# Side-chain replacements in a minibinder against a Paracoccus BLUF domain-containing protein

The target was a BLUF domain-containing protein from Paracoccus.

Target sequence: MTSDLADIEGLAYYLYRSAARPGLNGEDLQLILSSARRRNQSLGLTGCLHHEDGLFFQWLEGPADGLREVVALLEADERHQDLLVLDQGALQHRRFQDWRMRFSDRDRASLMDWFAGSDSSTVHRGDYVGGVVAFMMSVTV

Starting binder sequence: RPMTQAERRAEIRERLIGRSRSQKRDVMDFAIDRYNASTGVSRSVLVELAREFGLEELLAELE

The two are predicted to dock like this:
């Protein structure tokens, strides 16, 4: 049972997928990343942002109050659309310690290749959401 | 330059050949996510690939 962030105190996580706005280029991505890093650092959030084939996938984790604040901003952000929550909940331990916001894209690591198993000794089985999480943990190396 | 639908089909198809059913489902779930988010993968590409690889149950997820 996945709880809404509103019911969580302490450490939490939020995993979503969204569609990048058409025409978004590399400079736009750098601006998105730099502003996210500043905001996340001030709120105690860590995580990973992946951009591939027009989609953003992001894992955010940290104090639930700060996470709720950022989630509200993400829902209003015009640089992406069609936000879909893939998972959210309480955490016992951070998964991205000491990192402000890891970034990856298709050139660094491909989610499609991860699902096909071409680059990993551990091929994830199970649902799509579990595969996304495992992928994001793999790119934090 | 934008990829054509034929190029997108070939790219996805390459990742389906020789894979387990579980791997193929995950690759196709990603492709369906791209279609549902209007990021350039067409419905016809998804239908063709699902039929070719025996994954027609996934077509119920298409909008």
């Amino acid at each position: 049972m996945t709880s809404d962030l509103a019911d969580i105190e302490g450490l939490a996580y939020y995993l979503y997928r969204s569609a990048a706005r058409p025409g978004l280029n590399g400079e736009d991505l750098q601006l998105i990343l730099s502003s996210a890093r500043r905001r996340n650092q001030s709120l105690g959030l860590t995580g990973c942002l992946h951009h591939e084939d027009g989609l953003f996938f992001q894992w955010l984790e940290g104090p639930a109050d700060g996470l709720r604040e950022v989630v509200a901003l993400l829902e209003a952000d015009e640089r992406h659309q069609d936000l879909l929550v893939l998972d959210q909940g309480a955490l016992q331990h951070r998964r991205f310690q000491d990192w402000r916001m890891r970034f990856s894209d298709r050139d660094r690591a491909s989610l499609m290749d991860w699902f096909a198993g071409s680059d990993s000794s551990t091929v994830h089985r199970g649902d799509y959401v579990g595969g996304v999480v495992a992928f994001m943990m793999s790119v934090t190396v | 330059r934008p990829m054509t639908q034929a190029e997108r089909r070939a790219e996805i198809r390459e990742r389906l050949i020789g894979r387990s059913r579980s791997q193929k489902r995950d690759v196709m779930d990603f492709a369906i996510d791209r279609y549902n988010a209007s990021t350039g993968v067409s419905r016809s590409v998804l239908v063709e690939l699902a039929r070719e690889f025996g994954l027609e149950e996934l077509l119920a997820e298409l909008e």

Binding outcomes were judged from predicted structures, so both are computed rather than measured.

## Trial 1: Q to H at position 23, D to Q at 29, F to H at 30

These three replacements in the binder's second helix were predicted to diminish binding sharply, leaving no reliable pose. Binder Q23 had only grazed the target, D29 had rested against target Y128, and F30 had lain among target E52, L55, F57, L111, M112, F115 and Y128. A smaller, more polar histidine might suit that largely hydrophobic pocket poorly, but the effects could not be separated. The starting design remained the incumbent.

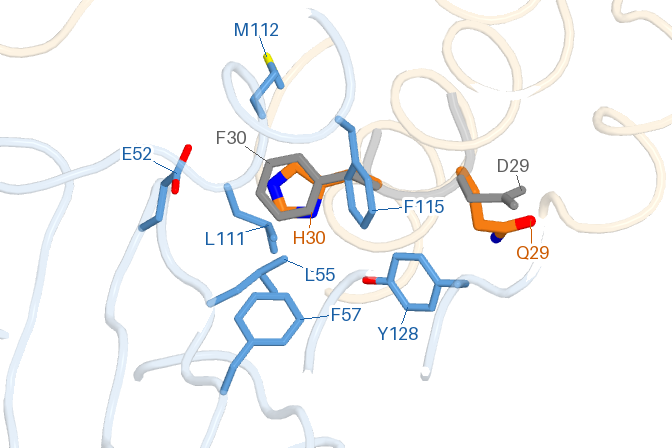
F to H at position 30 and D to Q at 29 near target F57, F115 and Y128, with old side chains gray, new ones orange and target residues blue. The close-ups each come from a single predicted structure, whose polar contacts are dashed; the text goes by what most predictions agree on, which may be fewer bonds.

## Trial 2: R to K at position 15, V to A at 27, R to K at 34

Predicted binding diminished greatly with these replacements, and the binder could not be placed with confidence. Its R15 and R34 had formed salt bridges with target D113 and D53, respectively, while V27 touched target F115 and A116. Lysine keeps the charge but lacks arginine's broad hydrogen-bonding group, and alanine covers less surface than valine. Any of these could have mattered.

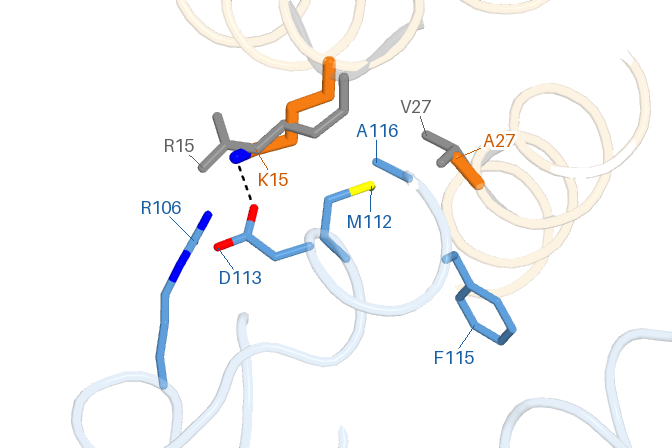
R to K at position 15 and V to A at 27 near target D113, F115 and A116.

## Trial 3: R to D at position 15

This replacement in the first helix was predicted to diminish binding severely, with no dependable pose. Although close to the like-charged target R106, binder R15 had paired with target D113 and lain across M112 and A116. Aspartate probably lacked the reach for that packing and would face D113 with the same charge.

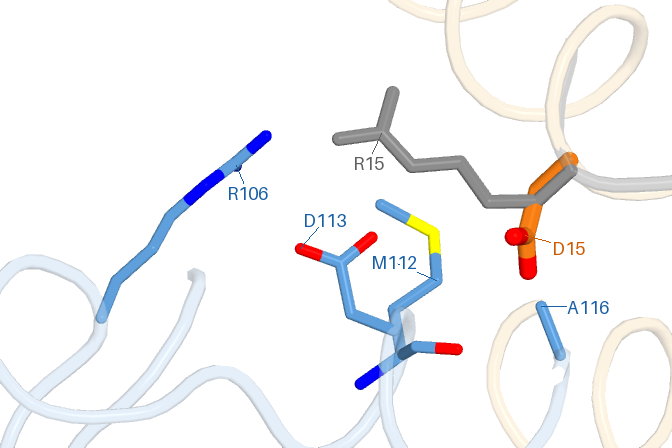
R to D at position 15, overlaid on the earlier pose, near target R106, M112, D113 and A116.

## Trial 4: D to E at position 33

Lengthening this acidic side chain was predicted to diminish binding greatly, and no convincing complex emerged. Binder D33 had made a salt bridge with target R17 and a hydrogen bond with target Y128. Since the charge was preserved, the extra methylene may have carried the carboxylate out of register with those partners.

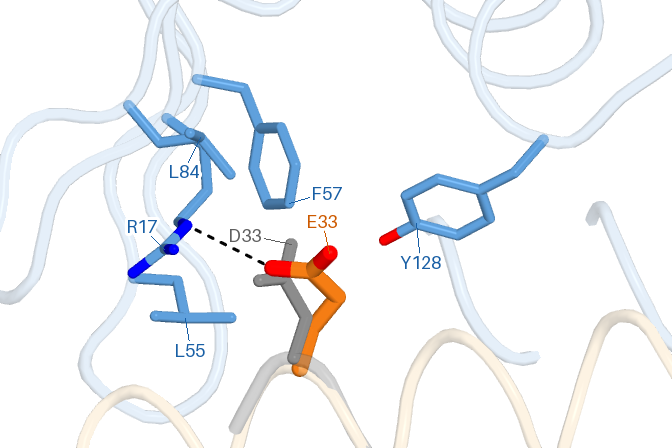
D to E at position 33 near target R17, F57 and Y128.

## Trial 5: R to S at position 15, R to Y at 19, F to Y at 30

Together, these replacements diminished predicted binding by a wide margin and left the pose uncertain. Serine could not reproduce the salt bridge from binder R15 to target D113. Binder R19, in a loop, had hydrogen-bonded to the backbone of target A116, and the ring at position 30 had occupied the pocket. No single replacement could be held responsible.

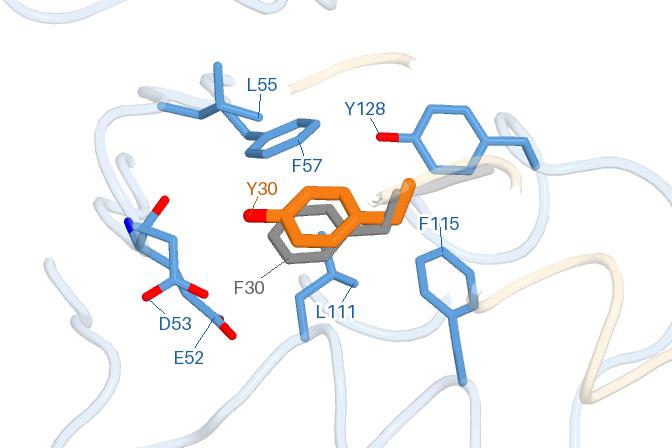
F to Y at position 30, overlaid on the earlier pose, near target D53, F57 and F115.

## Trial 6: D to M at position 29, F to I at 30, D to Q at 33

The prediction for this combination was greatly diminished binding, without a trustworthy pose. All three original binder residues had touched target Y128. Isoleucine removed the flat ring from the pocket, and glutamine removed the charge that paired with target R17. Either loss was a plausible cause, and methionine's effect was unknown.

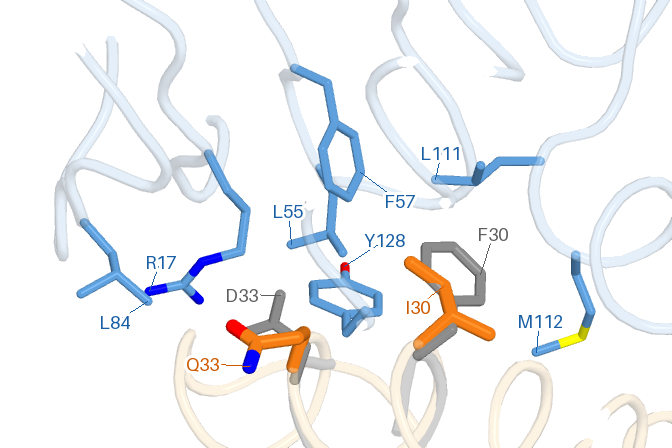
F to I at position 30 and D to Q at 33 near target R17, F57 and Y128.

## Trial 7: F to Y at position 30

Alone, this replacement was predicted to boost binding, and the variant became the incumbent. Binder Y30 kept the ring's contacts with target F57, L111, M112, F115 and Y128, gave up E52 and L55, and added a hydrogen bond to D53. Nearby, binder T39 gained contact with target A19, while binder R34 lost target L55.

Tyrosine appeared to suit a hydrophobic pocket with an acidic rim. The result also pointed to the replacements at 15 or 19 as the likely problem in trial 5.

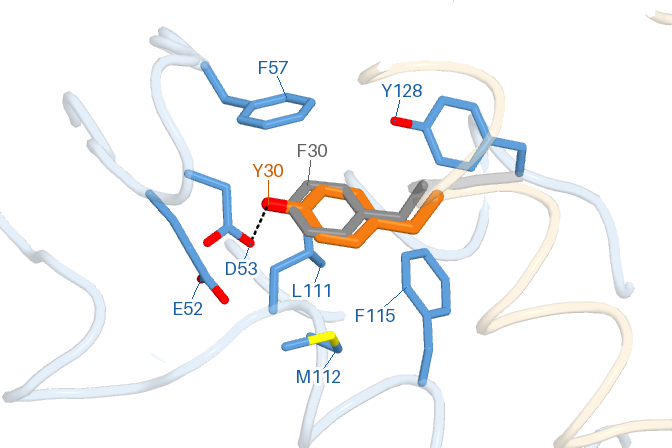
F to Y at position 30 near target D53, F57, M112 and F115.

## Trial 8: Y to D at position 30

Aspartate here was predicted to diminish binding drastically, and the model gave no credible placement. Binder Y30 had both filled the pocket and bonded to target D53. A short carboxylate would probably leave the hydrophobic walls uncovered and put a negative charge close to that acid.

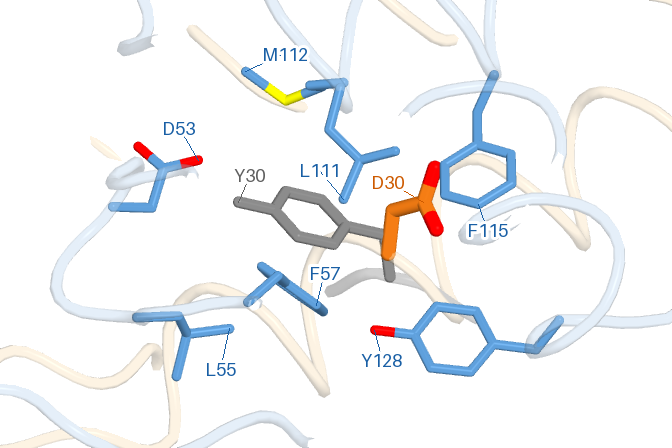
Y to D at position 30, overlaid on the earlier pose, near target D53, F57 and F115.

## Trial 9: R to K at position 19

This loop replacement boosted predicted binding and was carried forward in a new incumbent. Binder R19 had rested on target A116, which K19 only brushed. Binder S22, Q23 and D26 all gained contact with target R125, although Q23 lost a hydrogen bond to the backbone of target S118. The benefit may therefore have come indirectly, through the seating of the second helix.

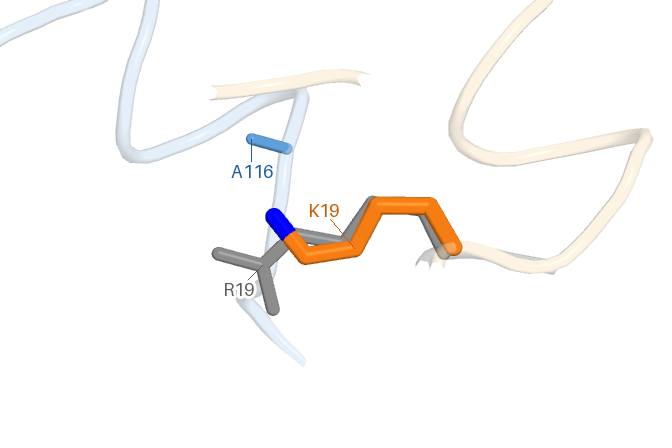
R to K at position 19 beside target A116.

## Trial 10: V to A at position 27, Y to W at 30, N to R at 36

With these replacements, predicted binding diminished steeply and no pose was well supported. Alanine shortened the binder side chain that met target F115 and A116. Tryptophan added bulk in the pocket and lacked the hydroxyl available to target D53, while arginine brought positive charge where binder N36 had skimmed target R17. Their individual costs remained unresolved.

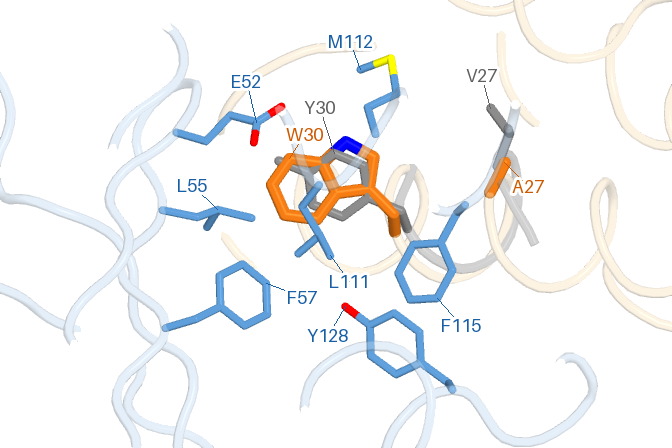
Y to W at position 30 and V to A at 27 near target F57, M112 and F115.

## Trial 11: E to A at position 11, R to K at 15, Y to N at 30

This set was predicted to diminish binding heavily, leaving the binder's position undetermined. In the first helix, binder E11 and R15 had paired with target R106 and D113, respectively, and both touched target M112. Alanine could form no salt bridge, lysine had less reach, and asparagine was probably too small to replace binder Y30. The loss could not be apportioned.

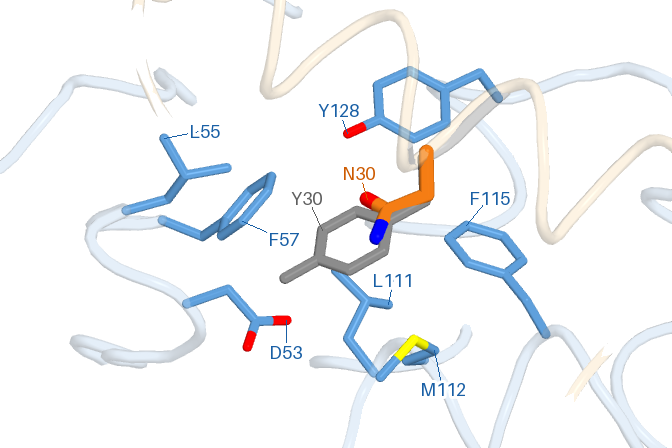
Y to N at position 30, overlaid on the earlier pose, near target D53, F57 and F115.

## Trial 12: Y to V at position 30, R to N at 34, T to S at 39

Binding was predicted to diminish greatly after these replacements, with no reliable complex. Binder Y30 and R34 had both engaged target D53, whereas T39 made only glancing contact with target A19 and G54. Losing the ring and both polar links to D53 offered a likely explanation, though no replacement was isolated.

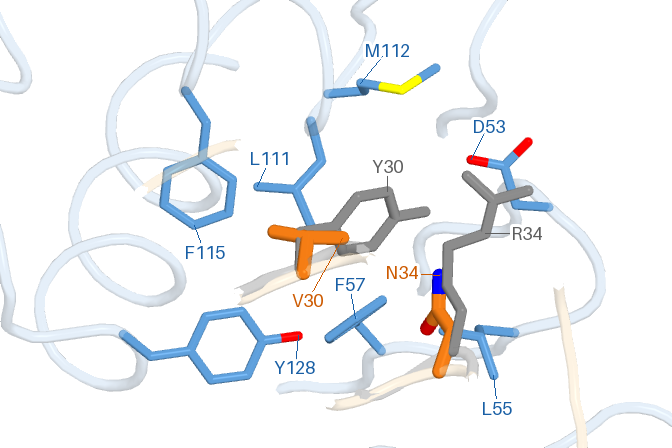
Y to V at position 30 and R to N at 34, overlaid on the earlier pose, near target D53, L55 and F57.

## Trial 13: S to G at position 38

Glycine in this loop was predicted to diminish binding. Binder S38 had lightly touched target D82, and G38 made no lasting contact. Farther away, binder S22 and Q23 lost target R125, and binder D26 lost its hydrogen bond to the backbone of target G126. A more flexible loop might have unsettled the preceding helix.

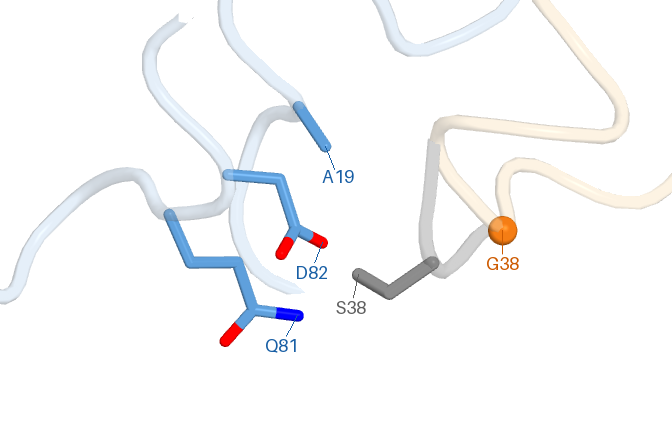
S to G at position 38 near target A19, Q81 and D82.

## Trial 14: N to H at position 36

This replacement late in the second helix diminished predicted binding. Binder N36 had been marginally in contact with target R17, and H36 had no consistent partner. So small a change in contacts did not explain the outcome.

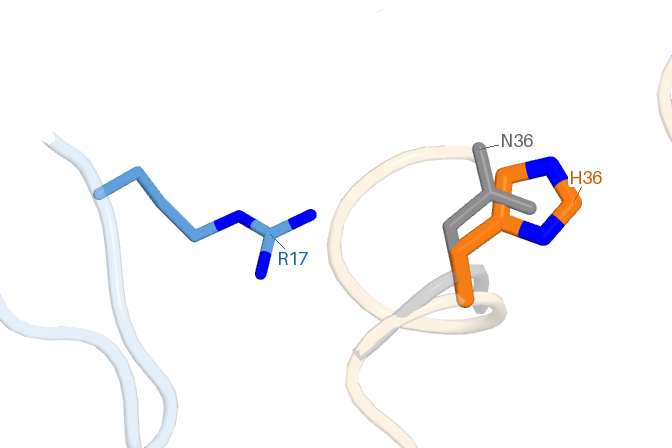
N to H at position 36 near target R17.

## Trial 15: K to Q at position 24, D to L at 26, D to Q at 29

These second-helix replacements were predicted to boost binding, and all three entered the incumbent. Binder D26 had touched target F115, paired with R125 and hydrogen-bonded to the G126 backbone. L26 instead lay against target F115, V123, G126 and Y128. Binder Q29 settled on target Y128, which D29 had by then only grazed, and position 24 made no persistent contact before or after.

Elsewhere, binder S22 gained a hydrogen bond to the backbone of target H124, binder K19 packed against target A116, and binder Y30 exchanged target Y128 for E52. Binder S22 and Q23 left target R125. Hydrophobic packing may have outweighed the lost salt bridge, but the gain belonged to the set as a whole.

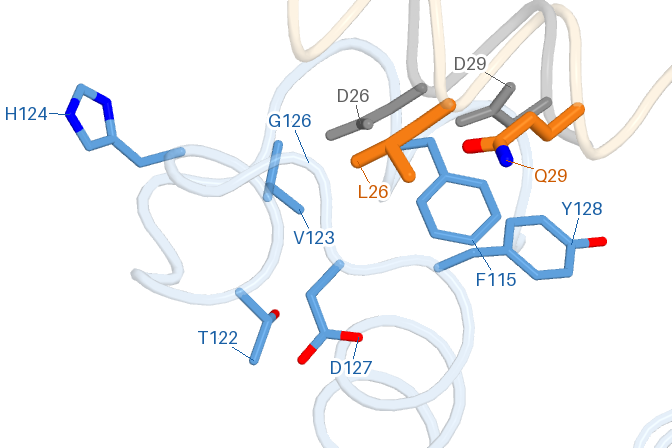
D to L at position 26 and D to Q at 29 near target F115, V123, G126 and Y128.

## Trial 16: L to R at position 26

Arginine at this site was predicted to diminish binding substantially. Binder R26 still touched target F115 and made hydrogen bonds to its backbone and to S118, but gave up leucine's contacts with V123, G126 and Y128. The bond from binder S22 to target H124 also disappeared. The new polar links apparently did not compensate.

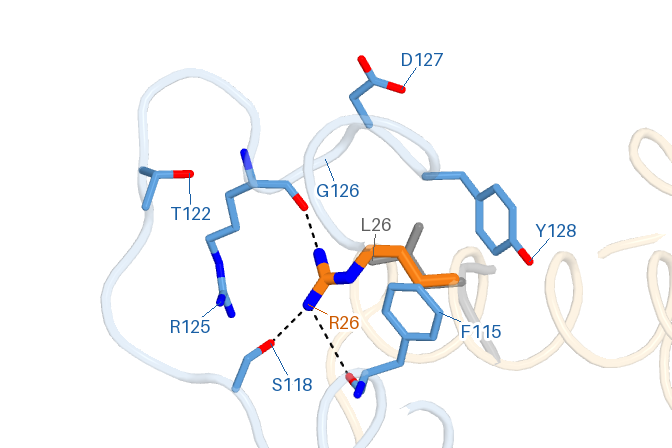
L to R at position 26 near target F115, S118, G126 and Y128.

## Trial 17: N to K at position 36

Predicted binding diminished greatly with this replacement. Like binder N36, K36 only skirted target R17 and D82, yet binder S22 lost its bond to target H124, binder Q23 lost packing on target A116, and binder L26 lost target V123. Repulsion from R17 was conceivable, but would not readily account for the earlier loss with mostly neutral histidine. The local contacts left the cause unclear.

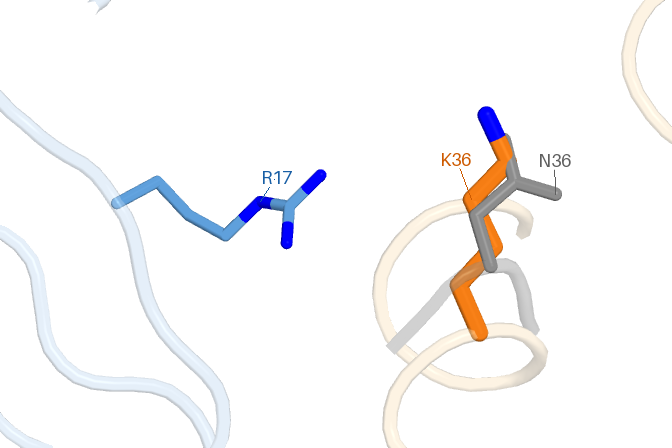
N to K at position 36 near target R17.

## Trial 18: L to Q at position 26

Glutamine here was predicted to diminish binding strongly, so the incumbent was kept. Of leucine's partners on the target, binder Q26 retained only F115, and binder S22 again lost its bond to target H124. As with arginine, a polar end group seemed a poor substitute for a branched hydrocarbon against target V123 and Y128.

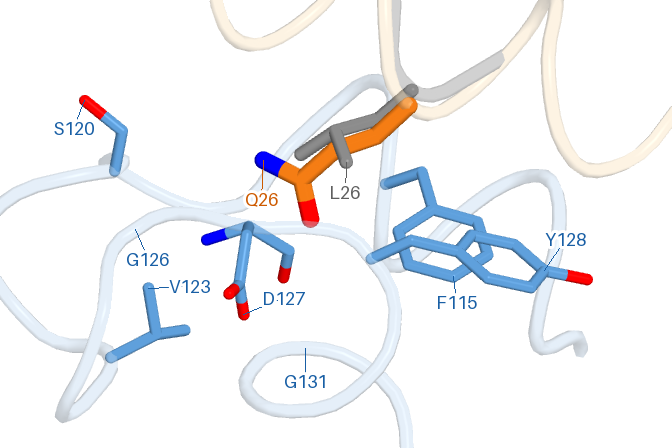
L to Q at position 26 near target F115, V123, G126 and Y128.

## The best design and what the target favored

The best design came from trial 15 and carried R to K at position 19, K to Q at 24, D to L at 26, D to Q at 29 and F to Y at 30. Its interface was modelled with confidence, and its predicted binding far exceeded that of the start.

Final binder sequence: RPMTQAERRAEIRERLIGKSRSQQRLVMQYAIDRYNASTGVSRSVLVELAREFGLEELLAELE

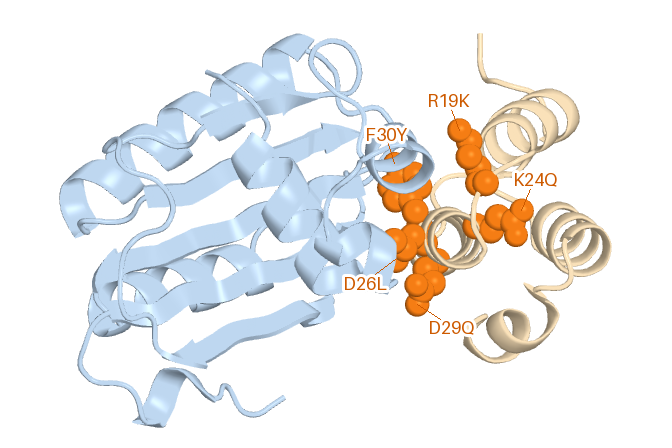
The whole final complex, with the target pale blue, the binder pale orange and side chains that differ from the start as orange spheres.

The predictions favored an interface centered on the binder's second helix. Position 30 did best with tyrosine, its ring in the pocket of target L55, F57, L111, M112 and F115 and its hydroxyl available to D53. Position 26 favored leucine against target F115, V123 and Y128, flanked by binder V27 and Q29. Lysine was preferred to arginine at binder position 19.

Charge pairs surrounded this core: binder R15 with target D113, binder D33 with target R17, binder E11 with target R106, and binder R34 with target D53. Single replacements supported the long basic side chain at 15 and the short acid at 33, whereas 11 and 34 were changed only in combinations.

The predictions argued against aspartate at 15 or 30, glutamate at 33, and arginine or glutamine at 26. They also favored keeping binder N36 and S38, where even peripheral replacements diminished predicted binding.